# Fitting a minibinder to the strands and loops of YigI

An arginine, with its long stem and positively charged tip, sits where a strand runs into a loop on the medium/long-chain acyl-CoA thioesterase YigI. This bacterial enzyme is the target of a 77-residue minibinder. All structures and binding effects described here are computed predictions, not experimental findings.

Target sequence: MNDAVLDSEHEKLIRESIERQTMLATLGVEVAEIAAGRVVLELPFRTDICQQNGFVHAGAITTVADSACGYAAQTLMQPGSDVLSVEFKVNLLRPGVGERFRAEAAVVRSGRNITVCSADVLALAPDRSTKQIALMQATMMTVRADD

Starting binder: MSIVTETFKHETEDGDILRLTITVIDDPADGEFIVMGLILFEPNGDPHNADVKENSVYIAKTQEEVDEIAAALKALI

A model of the two together, with the target as the first chain:
């Protein structure tokens, strides 16, 4: 099923799922885009999610990239399916310095059970410049009610 | 389902770093396939300013496809 168009009811279910994920609420994560095979989440800078030197903690960056990948995978599953992260690898390339951070996730390969995603994380400066601070490769698994 | 991952590092003649991750996934429903992730970057002595020159994720289902991707990567570096 290579349906490149995301149904509005499916998008609504995904937006509702994002709103229910309390970790994303705790971090202050916002949705920038939801489309078939692509999800963009943003993390505003806050001092209470930083490591000891004032950079946004790598764990927060990792959380937003993982979530973006999971929801990106979910856009290509049957509506109502759930998603689990099986594994991911993150390359932390630059410190989390910026006013906002964007995790741009895309599906690389979708399958019946296994979906592979990638995500780029960009730090956005006040002057509108961006820098790539992380890259993620993630393996996601479909969870169906019957399973 | 099984997932086996290996990571390889290669330094180019120009001093760039290639990091290649090969993941073999074997799932009852999806079969066996290989995820090849690579990142090519320029280390510059400042851990806060690495320059990424290439990042890609490839999917392969056969050894022939793996060999084709590996050959293309050799031409890149």

That arginine is the target's Arg109. Nearby, the target's strands display Val108, Ile114, Val116, Leu135 and Gln137, and another loop carries Leu93, Arg94 and Pro95. Each round edits the binder and compares the variant with the current lead, the best design so far.

## Contacts around the target's Leu93 and Arg109

Round 1 applies L38A/H48N to the starting binder. Its Leu38, in strand 3, has no steady target contact, while His48, in a loop, rests on the target's Pro95. Predicted affinity rises, and both edits are carried forward. Ala38 grazes the target's Leu135 and Gln137, and Asn48 brushes residues 93 to 95. Elsewhere, the binder's Glu32 gains a salt bridge to Arg109. Smaller side chains may let the binder settle differently, but neither edit can be credited alone.

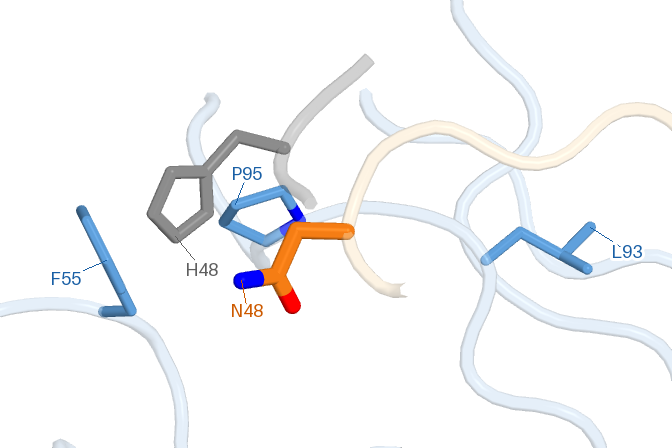
H48N near the target's Phe55, Leu93 and Pro95, with the old side chain gray, the new one orange and target residues blue. The close-ups each come from a single predicted structure, whose polar contacts are dashed; some don't hold up in repeat predictions, and the text doesn't count them.

Round 2 makes I34A in strand 3, where isoleucine packs against the target's Arg109 and Val116. Against the current lead, I34A likely loses on binding and is dropped. Alanine only skims both residues. A methyl group is probably too short to cover the valine and the nonpolar stem of the arginine.

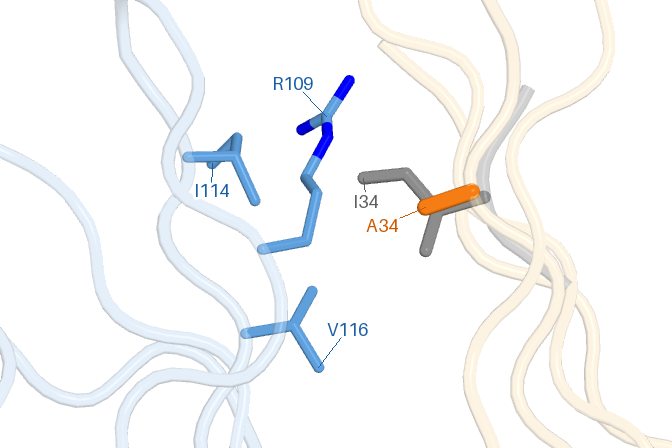
I34A beside the target's Arg109, Ile114 and Val116.

Round 3 tries N48I, replacing the asparagine that lightly touches the target's Leu93, Arg94 and Pro95. The variant is predicted to be a weaker binder than the current lead, so Asn48 stays. Ile48 grazes only Leu93, and the binder's Ala50 loses its packing and backbone hydrogen bond with that leucine. A branched, nonpolar side chain may disturb the loop that positions this backbone pairing.

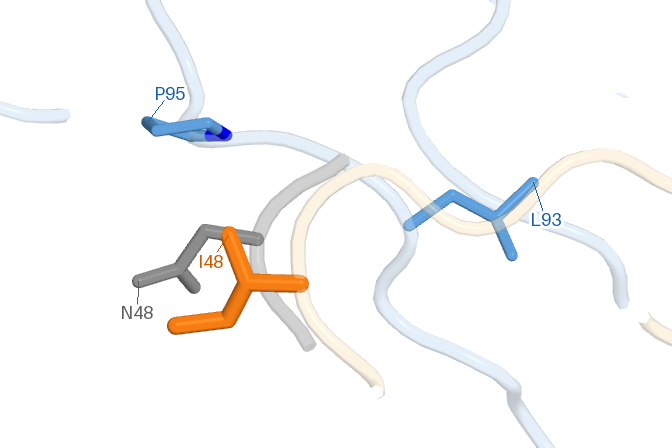
N48I near the target's Leu93 and Pro95.

Round 4 introduces E32K at the strand 3 glutamate that pairs with the target's Arg109. In silico, E32K should lower affinity, and it is discarded. Lys32 finds no steady partner, and the binder's Asp30 loses a hydrogen bond to the backbone of the target's Arg112. The likely cause is the missing salt bridge, which a positive side chain cannot make with arginine.

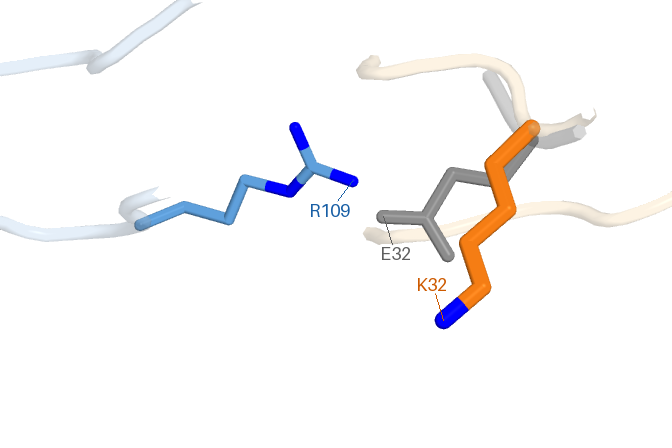
E32K opposite the target's Arg109.

## The central strands and their flanks

Round 5 makes M36Q in strand 3, where methionine lies against the target's Val116 and Gln137. Predicted affinity goes up, and the variant becomes the current lead. Gln36 keeps only the Val116 contact. The binder's Ile3 gains packing on the target's Thr139 and its Asn49 gains a hydrogen bond to Arg94, but other contacts disappear, including the backbone bond from binder Gly37 to Gln137. An amide may suit this partly polar surface, although the contacts do not clearly explain the gain.

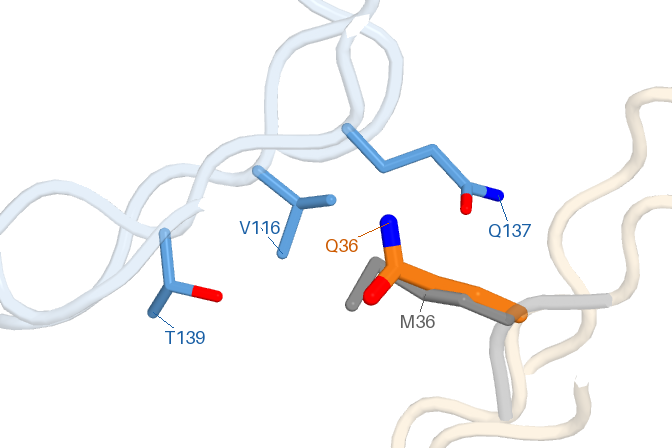
M36Q among the target's Val116, Gln137 and Thr139.

Round 6 combines A29T/V52I. The binder's loop residue Ala29 grazes the target's Asn113, and Val52, in strand 4, packs on Leu135. Against the current lead, the pair likely loses, and neither edit is kept. Thr29 contacts the target's Arg112 and Asn113, with a backbone hydrogen bond to the former, and Ile52 reaches Leu93 as well as Leu135. However, the Ile3 and Asn49 contacts gained in round 5 vanish. Extra local contact may come at the expense of fit elsewhere.

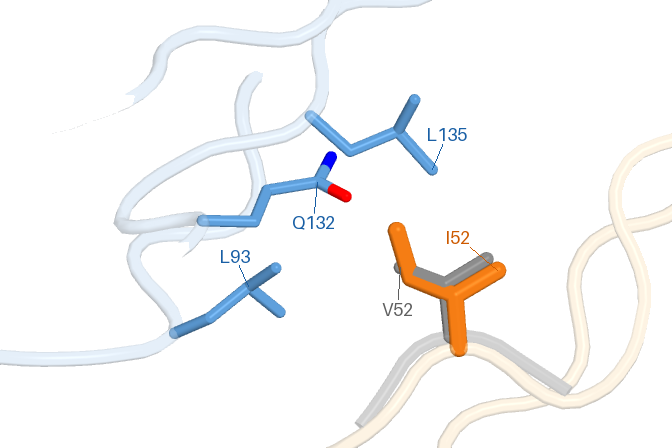
V52I beside the target's Leu93, Gln132 and Leu135.

Round 7 tests E32L/I59V. The binder's Glu32 forms the salt bridge with the target's Arg109, which Ile59 in strand 4 just reaches. This variant is predicted to bind far more weakly and is rejected. It yields no reliable bound arrangement, so its contacts cannot be read. Loss of the charge pair is a plausible cause, but this round cannot separate the edits.

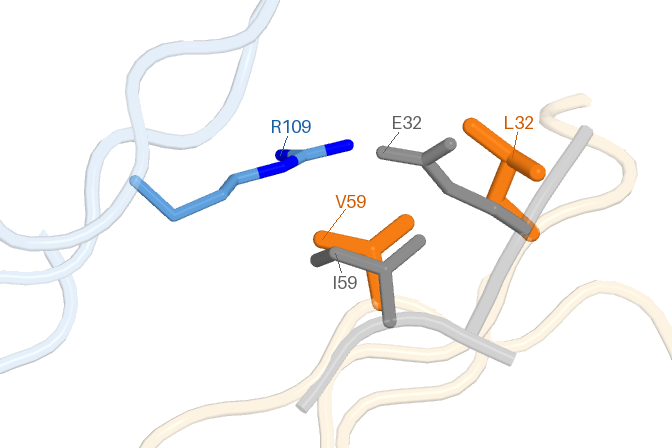
E32L/I59V laid onto the earlier design's pose, beside the target's Arg109.

Round 8 pairs P47L/A50Y. The binder's loop residue Pro47 brushes the target's Leu92 and Leu93. Ala50, in strand 4, packs on Leu93 and uses its backbone to hydrogen-bond with both Leu93 and Arg94. In silico, the pair should lower affinity sharply, and the current lead stands. Leu47 skims Leu93. Tyr50 keeps the packing and the Arg94 bond, but both it and the binder's Asn49 lose their backbone bonds to Leu93. The bulky ring may pry the backbones apart, though P47L could contribute.

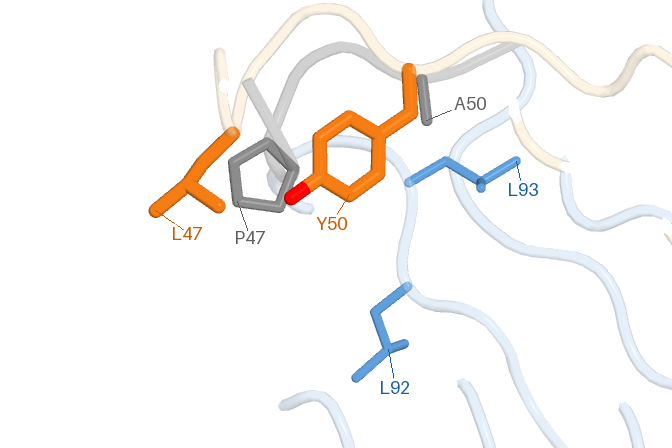
P47L/A50Y near the target's Leu92 and Leu93.

Round 9 makes E32L alone, again replacing the salt-bridge partner of the target's Arg109. Predicted affinity falls steeply, so Glu32 stays. Leu32 makes only glancing contact with the arginine, and new packing by the binder's Ile34 and Ile59 does not compensate. This edit could by itself account for the drop in round 7. Since both leucine and lysine fare worse than glutamate, the negative charge is probably what matters.

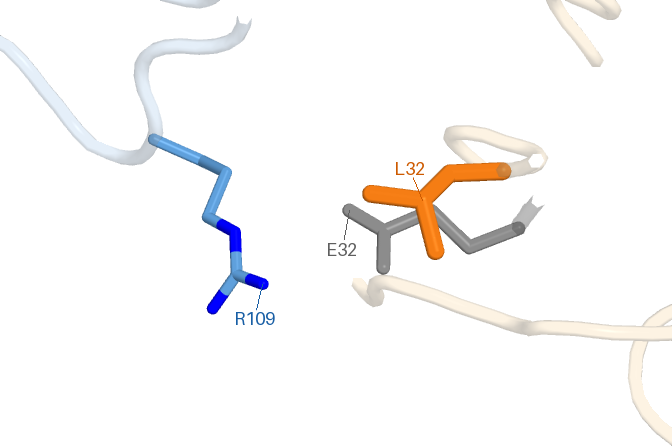
E32L opposite the target's Arg109.

## Strand 3 and the amino terminus

Round 10 introduces G37A/P43I. The binder's Gly37, in strand 3, lightly touches the target's Gln137, and its loop residue Pro43 has no steady target contact. Against the current lead, the pair likely wins, and both edits are carried forward. Ala37 restores the backbone hydrogen bond to Gln137, while Ile43 stays clear of the target. The binder's Gln36 now bonds to the backbone of the target's Cys117, its Asn55 bonds to Gln137, and its Asn48 packs on Arg94. Alanine is less flexible than glycine and may steady the strand, but its share of the gain is not isolated.

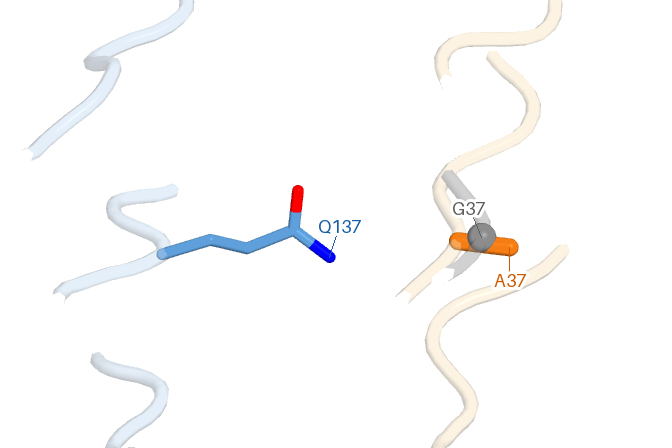
G37A beside the target's Gln137.

Round 11 tries M1G/E42L. The binder's Met1 rests on the target's Ile114, and Glu42, in strand 3, has no lasting target contact. The variant is predicted to bind about as well as the current lead and is not adopted. Neither new residue holds on to the target, while the binder's Arg19 and Thr23 gain hydrogen bonds to Asn91 and Lys89, respectively. The methionine contact seems dispensable, unless these changes offset its loss.

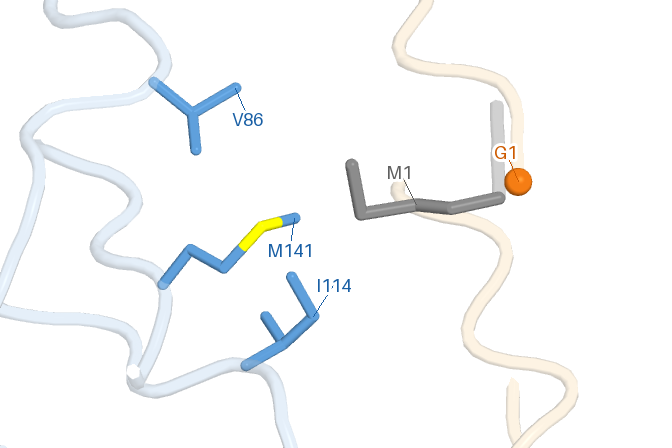
M1G near the target's Val86, Ile114 and Met141.

Round 12 makes Q36K, replacing the glutamine that bonds to the target's Cys117 backbone and packs on Gln137. In silico, Q36K should lower affinity, and Gln36 is retained. Lys36 forms a salt bridge with the target's Glu87, hydrogen-bonds to Thr139 and packs on Val116. The Cys117 bond is gone, however, as is packing by the binder's Ile3 and Asn48. Burying a charge between the proteins may cost more than the new salt bridge returns.

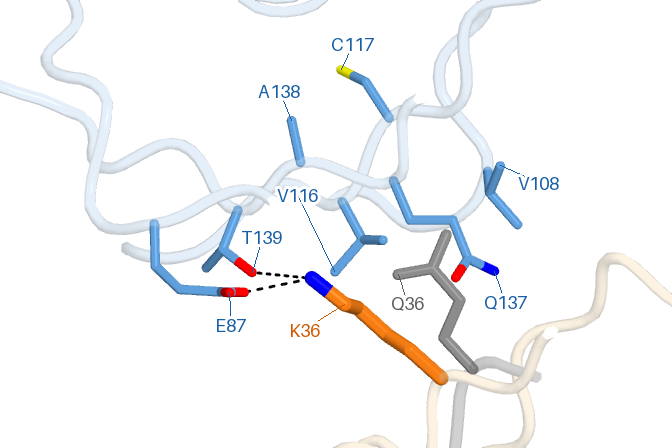
Q36K among the target's Glu87, Val116, Cys117, Gln137 and Thr139.

## Strand 4 and the loop leading into it

Round 13 tests A50P, at the alanine whose backbone bonds to the target's Leu93 and Arg94. Predicted affinity drops sharply, and the edit is discarded. Pro50 packs on Leu93 and keeps the Arg94 bond, but the backbone bond to Leu93 is lost. Proline has no amide hydrogen to donate, which probably explains this. The tyrosine variant lost the same bond, suggesting that this position needs both a free backbone NH and little bulk.

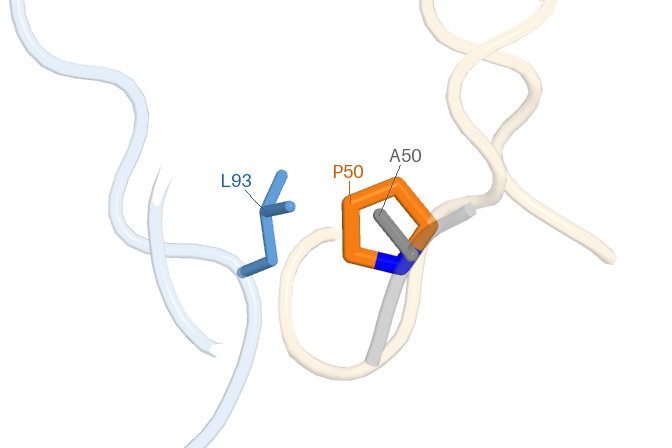
A50P beside the target's Leu93.

Round 14 makes P47A, at the loop proline that brushes the target's Leu92 and Leu93. Against the current lead, P47A likely ties and is not carried forward. Alanine makes the same faint contacts. The ring appears unnecessary, which points toward A50Y as the trouble in round 8, although leucine at 47 remains untested alone.

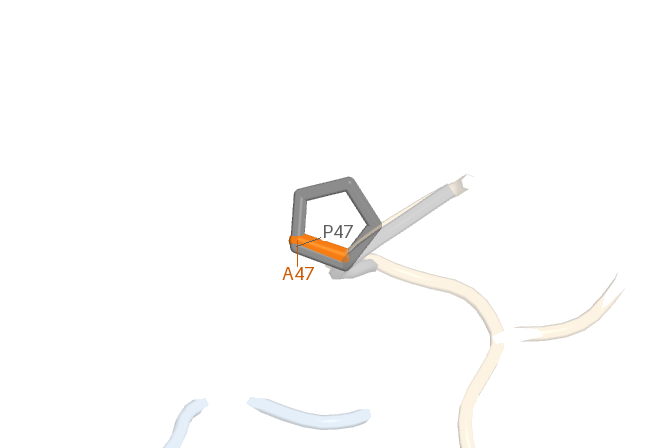
P47A, with no target residue close enough to be drawn.

Round 15 combines A38G/V57F. The binder's Ala38 grazes the target's Leu135 and Gln137, and Val57, in strand 4, packs on Val108. The variant is predicted to be a weaker binder, so the current lead remains. Gly38 brushes only Gln137, and Phe57 gains no partner beyond Val108. The binder's Gln36 loses its Cys117 bond and its Asn48 leaves Arg94. Glycine may loosen strand 3, or the ring may crowd the interface.

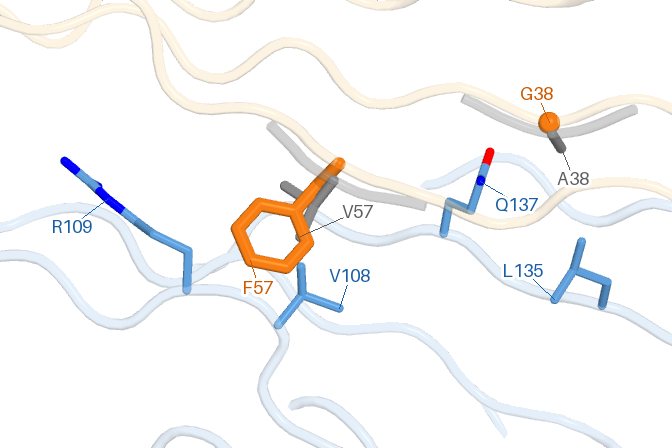
A38G/V57F near the target's Val108, Arg109, Leu135 and Gln137.

Round 16 introduces V52W/I59V in strand 4, where Val52 packs on the target's Leu135 and Ile59 skims Arg109. In silico, the pair should lower affinity greatly, and it is rejected. Trp52 keeps Leu135 and adds a hydrogen bond to the target's Gln132, while Val59 still skims Arg109. Distant contacts made by the binder's Ile3, Asp30 and Gln36 disappear. The large indole may shift the whole binder, though I59V cannot be excluded.

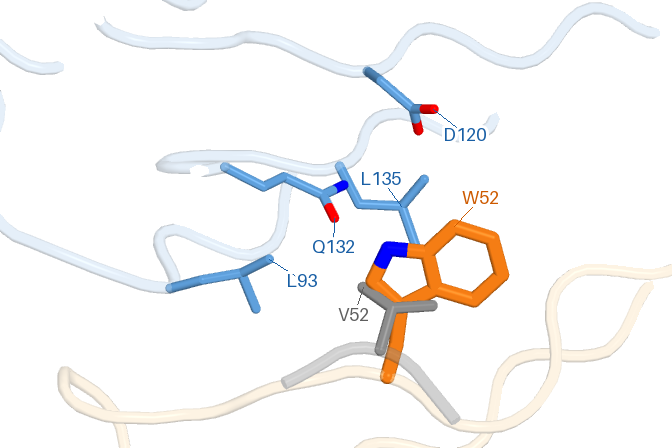
V52W among the target's Leu93, Asp120, Gln132 and Leu135.

## The whole interface

The best design is the one from round 10, carrying M36Q/G37A/L38A/P43I/H48N. It is predicted to bind far better than the starting binder, and its interface is modelled with confidence.

Final binder: MSIVTETFKHETEDGDILRLTITVIDDPADGEFIVQAAILFEINGDPNNADVKENSVYIAKTQEEVDEIAAALKALI

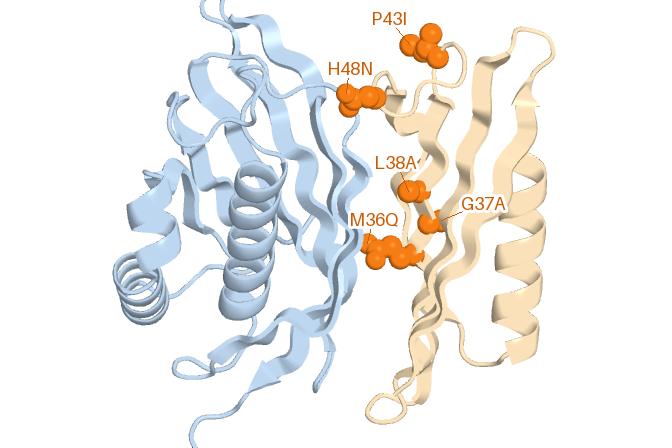
The final complex, with the target pale blue, the binder pale orange and side chains that differ from the start as orange spheres.

The predictions favor negative charge around the target's Arg109. Binder Glu32 has the clearest support, and Asp27 and Asp30 also form salt bridges there, while Ile34 supplies nonpolar packing. In the center, they favor a neutral amide at binder position 36, facing the target's Cys117 and Gln137. Alanines at 37 and 38 fit alongside it, although each arrived with a second edit.

At the target's Leu93 and Arg94, the predictions favor backbone pairing through binder Asn49 and a small Ala50, flanked by polar Asn48 and an Asp51 salt bridge to Arg94. Binder valines at 52 and 57 appear sufficient for the target's Leu135 and Val108, since larger residues lost in paired edits. The changes to avoid are removing the acid at 32, trimming Ile34 to alanine, and placing lysine at 36, isoleucine at 48, or proline and probably bulky rings at 50.